The target is an inorganic diphosphatase from Eubacteriales, with the sequence: MVLATILETVLDAVGSVWIDKVAYRLFWRKRLHMVVEQTYDCPMRMIYNPKDKTFTASDQASLMHERGFTKPYGWIKEFGDPPKPHRDCMLMTDQEYFLGDIVKVKVIGVFKRKDNDHKFIVVESSREINDYSELTDSEKEELSRLYPRIDEGEGWFGSKEAEKCLLYGPKAL

The starting design is a 66-residue minibinder: SLSPQERRLLNGIIRIMQRAARRIPGKNTPRARRIRRVLRSAARQLLPLANSREARQLRQILRAVQ

Folding the sequences together gives this model.
């Protein structure tokens, strides 16, 4: 109890911009937030404006809509906001969310891409799984619809590899 | 006497504090003053719980954030 209170006070003062391995494992792993940027019912790709925190439809079709990926897509708030370097993620959930929703999440895996635009796999923090391998076959199949091609060097990885990518890997531009 | 789990948590907090102390902005801004104040307070609260090595680390933090 005393140690947890001291940890909270220190992290509140230093903020999320200083997330290292220790801070991540002790605090942030269960307290990350996803901003929902794209949902299945939006047929056009949405673009975030950080100045007024709004989304506008682009003239490009949504890859999610085209490939039948029905889960929310967005970014992990603590690792930067677009268009600055950031971490994109897919929320594996049965709950419905809307553009701009902020969801408390934990990272359970990553799709590593050759172009270094890695896509993180998250679930609500309350969901009782902690690794990609614990997703259902139906959930894994749905993820595969969004990224059906696995080129050399790409792949689906669990929470240990995701942590490495999240903390030390390249960010989306 | 801390449990092994509590000892691990204490050492994690010290590591976070060490990193924070190294990264405090050089200018004397309100944010920099708050971080220094919080780190000093945390270090003083942790000292009674610390073993010899941990106490040395905490005193180094205190010197760094004076």
């Amino acid at each position: 109890m005393v140690l947890a209170t001291i940890l909270e006070t220190v992290l509140d003062a230093v903020g999320s911009v200083w997330i290292d391995k220790v801070a991540y494992r002790l605090f942030w792993r269960k307290r990350l937030h996803m901003v929902v940027e794209q949902t299945y019912d939006c047929p056009m790709r949405m673009i975030y404006n950080p100045k007024d925190k709004t989304f506008t439809a682009s003239d490009q079709a949504s890859l999610m809509h085209e490939r039948g990926f029905t889960k929310p897509y967005g970014w992990i708030k603590e690792f930067g906001d677009p268009p600055k370097p950031h971490r994109d993620c897919m929320l594996m959930t049965d709950q419905e969310y809307f553009l701009g929703d902020i969801v408390k999440v934990k990272v359970i895996g990553v799709f590593k891409r050759k172009d270094n635009d890695h896509k993180f796999i998250v679930v609500e923090s309350s969901r009782e799984i902690n690794d990609y391998s614990e997703l259902t076959d139906s959930e894994k199949e749905e993820l595969s619809r969004l990224y059906p091609r696995i080129d050399e060097g790409e792949g689906w990885f669990g929470s240990k590899e995701a942590e490495k990518c999240l903390l030390y890997g390249p960010k989306a531009l | 006497s801390l449990s092994p789990q509590e000892r691990r948590l204490l050492n994690g907090i010290i590591r976070i504090m060490q990193r924070a102390a190294r990264r405090i902005p050089g200018k004397n801004t309100p944010r920099a003053r708050r971080i220094r104040r919080v780190l000093r307070s945390a270090a003083r609260q942790l000292l009674p719980l610390a073993n010899s090595r941990e106490a040395r680390q905490l005193r180094q933090i205190l010197r760094a954030v004076q």

The site is largely hydrophobic, built on helical target residues L3, I6, L7, V10, A13, V14, F27 and W28, with a target loop contributing V17, W18 and D20. The binder meets it with the first two of its three helices. Below, target residues are labelled as such, and all others belong to the binder.

All structures and shifts in binding are computed from modelled interfaces, not measured. Each step alters the parent sequence, the best design so far, and is compared with it.

Step 1 makes the changes L9Q, I13N, R15N and R34Q. In helix 1, L9 rests on target L3 and L26, I13 on target L3 and L7, and R15 on target V22; in helix 2, R34 forms a salt bridge with target D12. The set is predicted to impair binding and is dropped. No reliable pose emerges, plausibly because polar amides cover the target's leucines poorly.

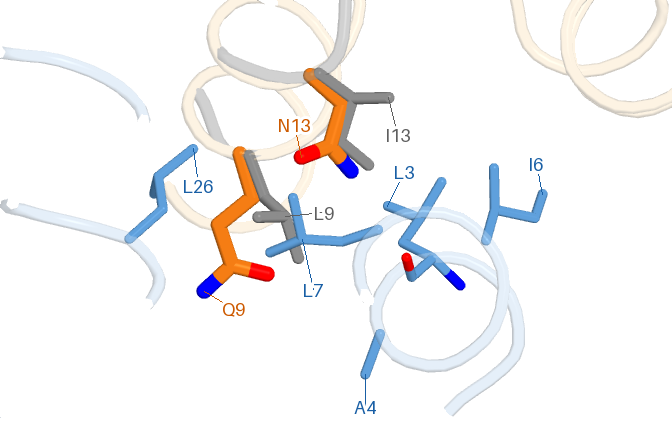
L9Q and I13N are overlaid on the parent pose, old side chains gray and new ones orange, with target L3, I6, L7 and L26 in blue. Only one of the repeated predictions is pictured each time, with dashes for its possible hydrogen bonds; only those that persist from model to model count as bonds in the text.

Step 2 combines L9M, A21I, L39F and S52A. L9 contacts target L3 and L26, L39 in helix 2 grazes target V10, and the other two make no lasting contact. Predicted binding is essentially unchanged, so the parent sequence stays. F39 reaches target V10 and V14 while M9 loses target L26, so gains and losses may cancel.

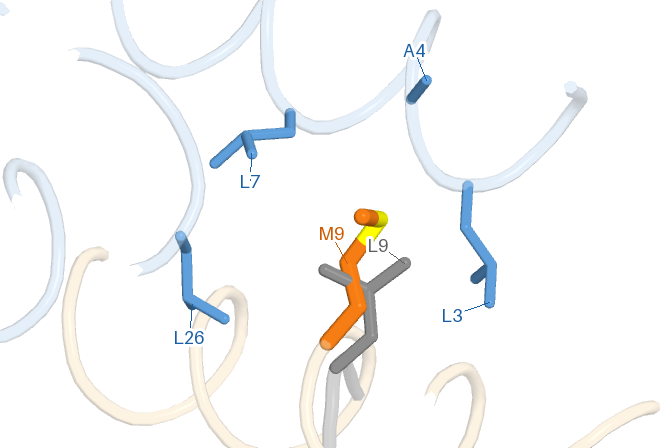
L9M is shown with target L3, A4, L7 and L26.

Step 3 introduces R19N alone, replacing a helix 1 arginine that forms a salt bridge with target D20. The change is predicted to improve binding and enters the parent sequence. N19 hydrogen-bonds to the same aspartate; a shorter side chain may keep a polar contact while giving up less flexibility.

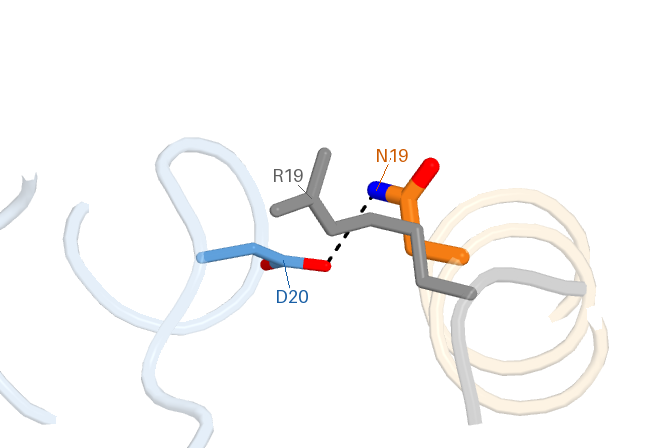
R19N is shown beside target D20.

Step 4 tests I16F, at a helix 1 position lying against target V22 and A23. This is predicted to impair binding, and I16 stays. The variant cannot be placed with confidence, which suggests that a rigid ring fits poorly here despite being hydrophobic.

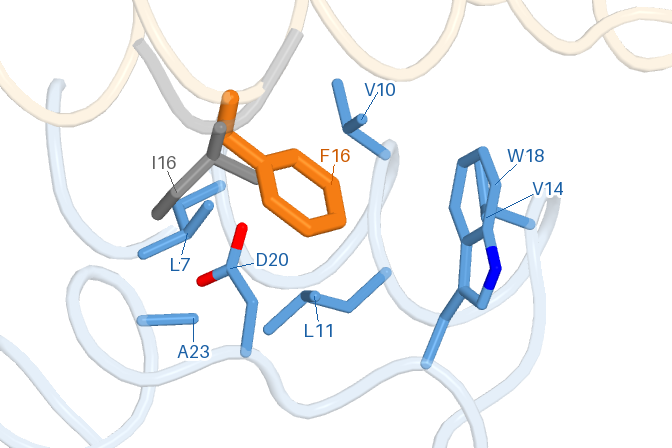
I16F appears among target L7, V10, L11, V14, W18 and A23.

Step 5 applies N19R, A21V, P25A and L39F. N19 hydrogen-bonds to target D20, loop residue P25 touches target W18, L39 skims target V10, and A21 has no regular partner. The model predicts about the same binding, and nothing is adopted. R19 restores the salt bridge, F39 again meets target V10 and V14, and A25 loses contact. The other changes may offset the loss of N19.

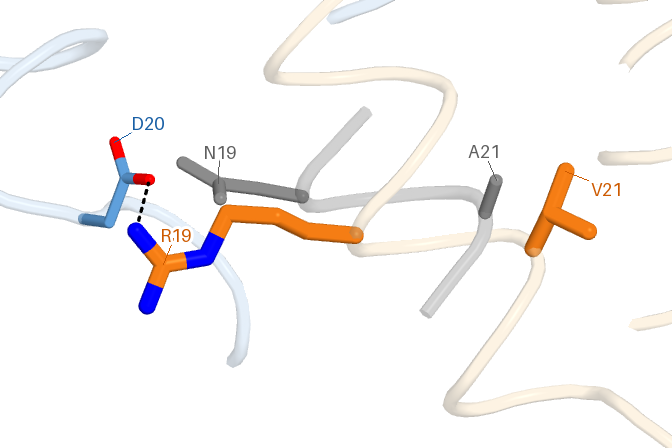
N19R and A21V are drawn with target D20.

Step 6 brings together L9I, N19Q, R31Q and L46P. L9 touches target L3 and N19 target D20; in helix 2, R31 hydrogen-bonds to the backbone of target V14 and L46 sits on target I6. The combination is predicted to impair binding severely and is discarded. It gives no dependable pose. Proline probably disrupts helix 2, although its effect is not isolated.

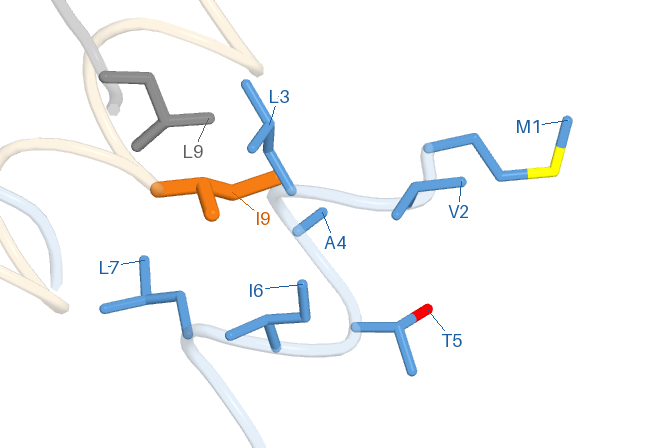
L9I is overlaid on the parent pose beside target residues M1 through L7.

Step 7 comprises L9F, I13Y, L39V and L46F. L9, I13 and L46 together cover target L3, I6 and L7, while L39 just reaches target V10. Binding is predicted to be greatly impaired, and the parent sequence stands. The pose is uncertain; three new rings may crowd a surface that accommodates aliphatic side chains.

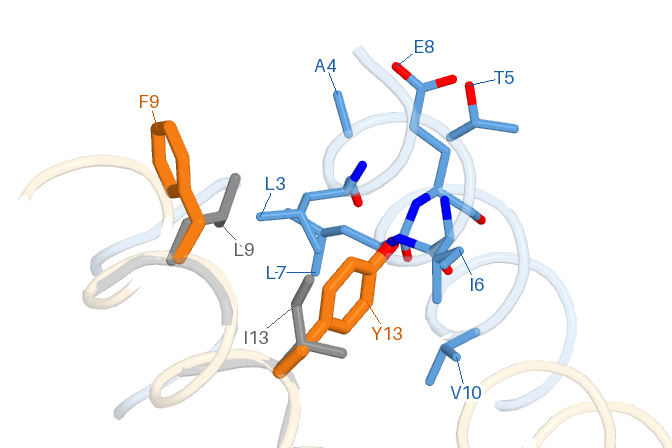
I13Y and L9F are overlaid on the parent pose near target L3, I6, L7 and V10.

Step 8 makes L10S, I13V, I24V and R34A. L10 and I13 share target L3, I13 also meets target L7, I24 brushes target W18, and R34 pairs with target D12. These changes are predicted to impair binding and are not kept. No clear pose results. Every side chain shrinks, so lost packing is a likely cause.

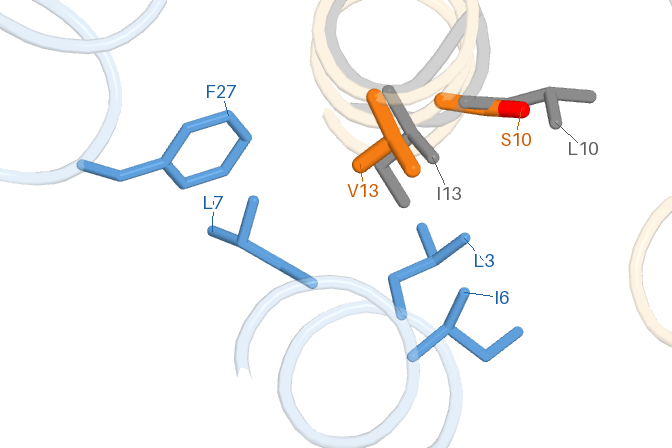
I13V and L10S are shown with target L3, I6, L7 and F27.

Step 9 combines R15Y, R31E, L49I and R63N. R15 lies on target V22, R31 contacts target V14 and W18, L49 in helix 2 grazes target L3, and R63 in helix 3 has no stable contact. The set is predicted to improve binding, and all four carry forward. Y15 packs against target W18 and hydrogen-bonds to target D20, a bond N19 gives up. E31 hydrogen-bonds to target S16, and I49 settles on target L3. I16 also shifts from target V22 and A23 to target W18 and F27. Tyrosine plausibly suits a loop offering both a ring and a carboxylate, but no single change can be credited.

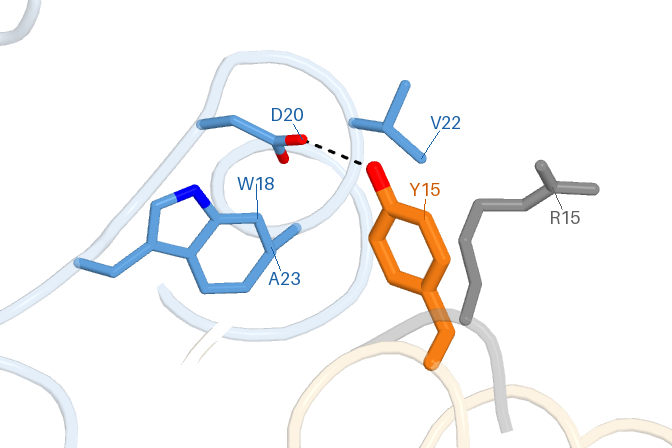
R15Y is shown with target W18, D20, V22 and A23.

Step 10 introduces I16P, P25A, R34P and A42G. I16 nestles against target W18, F27 and W28, and R34 contacts target D12 and A13. P25 lightly touches target V17, as A42 does target I6 and V10. The changes are predicted to impair binding sharply and are rejected. With no trustworthy pose, the likely explanation is that two prolines and a glycine destabilize the contact helices.

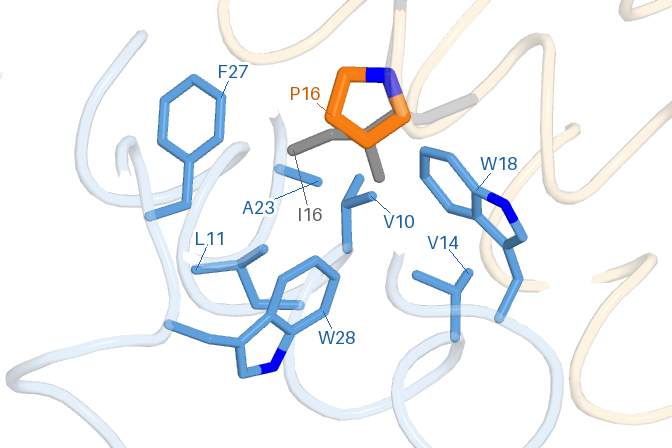
I16P is overlaid on the parent pose amid target V10, V14, W18, F27 and W28.

Step 11 tests M17L alone, where helix 1 meets target V10. It is predicted to impair binding, so the parent sequence is retained. L17 still touches that valine, but R34 loses target A13 and I35 loses target V17. The branched side chain may nudge helix 2.

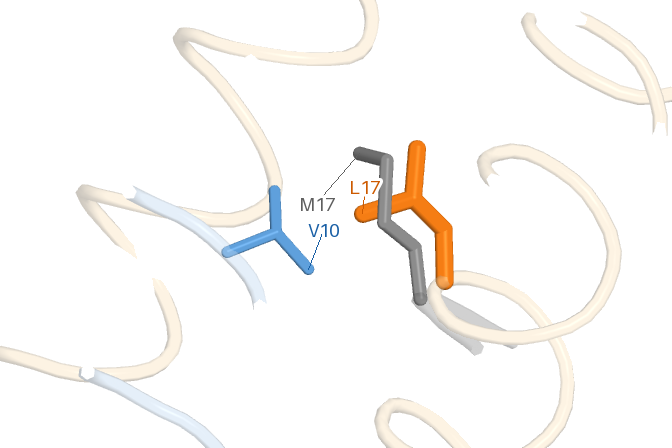
M17L is shown beside target V10.

Step 12 groups M17L with P25A, L39I and V65N. M17 rests on target V10, P25 and L39 only skim target V17 and V14 respectively, and V65, near the C terminus, has no lasting contact. Together they are predicted to improve binding greatly and define the new parent sequence. L17 keeps target V10, while the other three make no steady contact. Elsewhere L9 gains target F27, I13 trades target L3 for target I6, I16 gains target V10, and R34 loses its salt bridge. Since M17L alone is unfavorable, the benefit may come from a resettling of the helices that involves the other changes; the contacts do not reveal which.

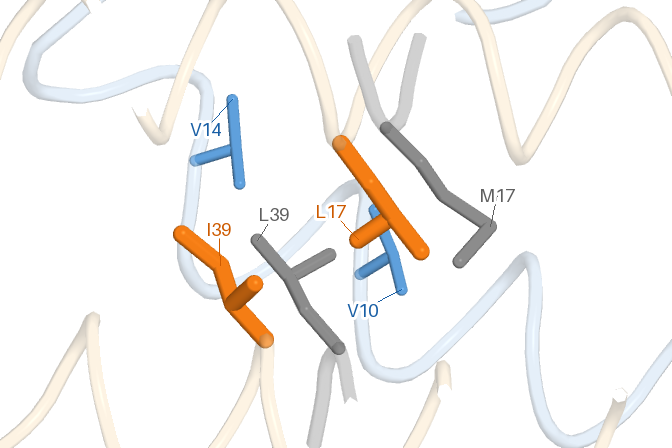
M17L and L39I are drawn with target V10 and V14.

Step 13 applies L2I, L9Y, G12A and A32W. L2 has no regular partner, L9 covers target L3 and F27, and G12 and A32 just reach target F27 and L173 respectively. The model predicts strongly impaired binding, and the set is dropped. Y9 contacts target L3, A4 and L7, A12 target F27, and W32 target V17. However, L10 loses target L3 and I16 loses target V14 and W28, suggesting that added bulk displaces more valuable packing.

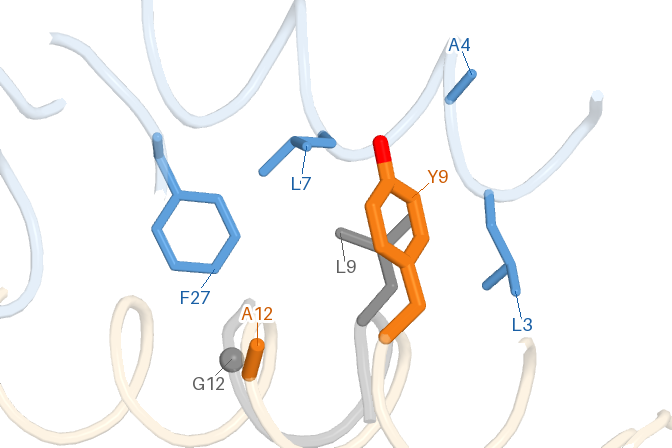
L9Y and G12A appear with target L3, A4, L7 and F27.

Step 14 makes Y15V, L17A, A20I and E31N. Y15 engages target W18 and D20, L17 target V10, and A20 target V14, while E31 now forms a salt bridge with target K84. This is predicted to impair binding severely and is not adopted. The pose is unresolved. Lost aromatic, aliphatic and charged contacts, and crowding at position 20, could all contribute.

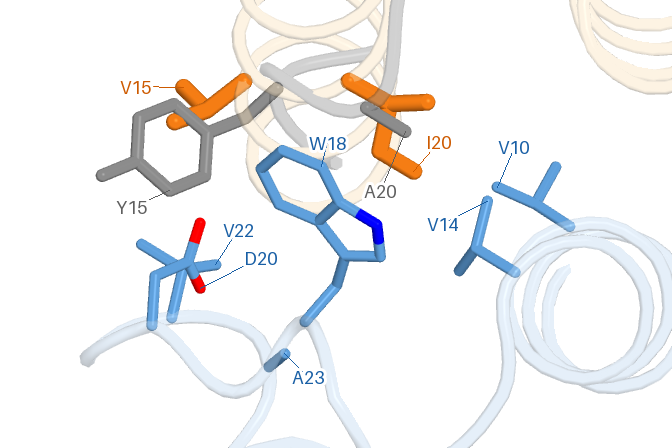
Y15V and A20I are shown with target V10, V14, W18 and D20.

Step 15 comprises L10I, A32Y, A42G and I49A. L10 and I49 both lie against target L3, A32 brushes target L173, and A42 grazes target I6 and V10. A large impairment of binding is predicted, leaving the parent sequence in place. No reliable placement emerges; thinner packing around target L3 and a glycine in helix 2 are plausible causes.

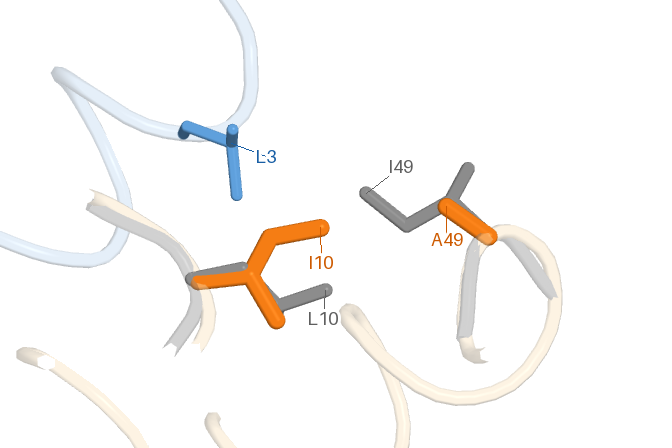
L10I and I49A are overlaid on the parent pose around target L3.

Step 16 combines G12L, Y15R, E31R and N65D. G12 sits close to target F27, Y15 engages target W18 and D20, E31 pairs with target K84, and N65 lacks a steady contact. The set is predicted to impair binding greatly and is discarded. The pose is again uncertain. Leucine may crowd target F27 and R31 may repel target K84, although both arginines are accommodated in the starting design.

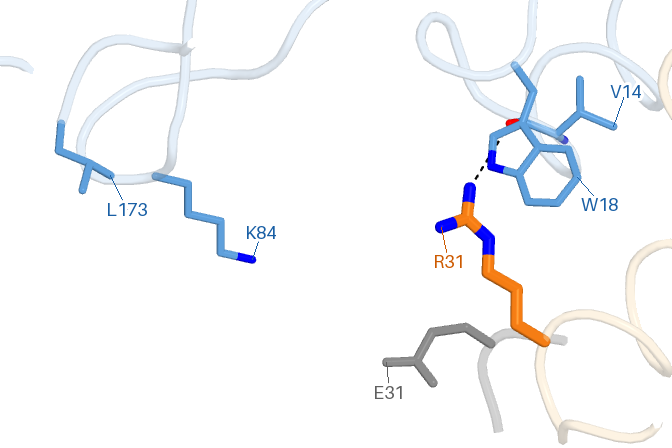
E31R is shown with target V14, W18, K84 and L173.

The best design is that of step 12, which is predicted to bind far better than the start. It carries R15Y, M17L, R19N, P25A, R31E, L39I, L49I, R63N and V65N, and its interface is modelled with confidence.

Its sequence is: SLSPQERRLLNGIIYILQNAARRIAGKNTPEARRIRRVIRSAARQLLPIANSREARQLRQILNANQ

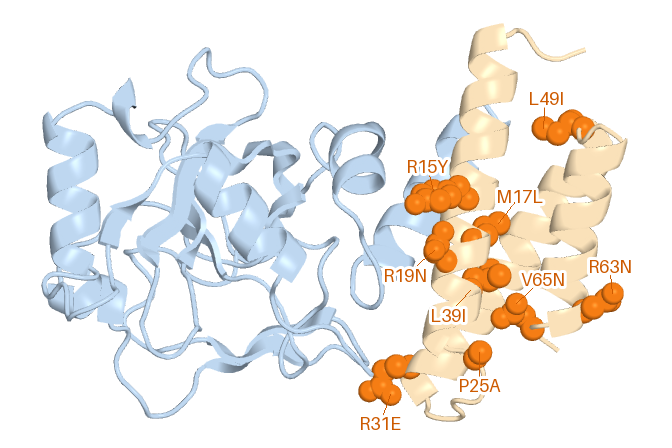
The whole final complex shows the target in pale blue, the binder in pale orange, and side chains that differ from the start as orange spheres.

Against this target, the predictions favor an aliphatic face on two intact helices. L9, L10 and I49 surround target L3, I13 covers target I6 and L7, L46 adds to the packing on target I6, and L17 meets target V10. I16 is central, reaching target V10, V14, W18, F27 and W28, while the small A20 fits against target V14. Along the target loop, the favored design places tyrosine at 15 for target W18 and D20, asparagine at 19, and arginine at 23 against target V17 and W18. Glutamate at 31 complements target K84. Only R19N improves predicted binding on its own; the other retained changes are supported as groups.

The predictions disfavor phenylalanine at 16, along with combinations that put proline or new glycine in the contact helices, shrink the hydrophobic face or make it polar, or add bulk at 12, 20 or 32. Extra contacts alone do not ensure a predicted gain, particularly when they cost the packing around I16 and target L3.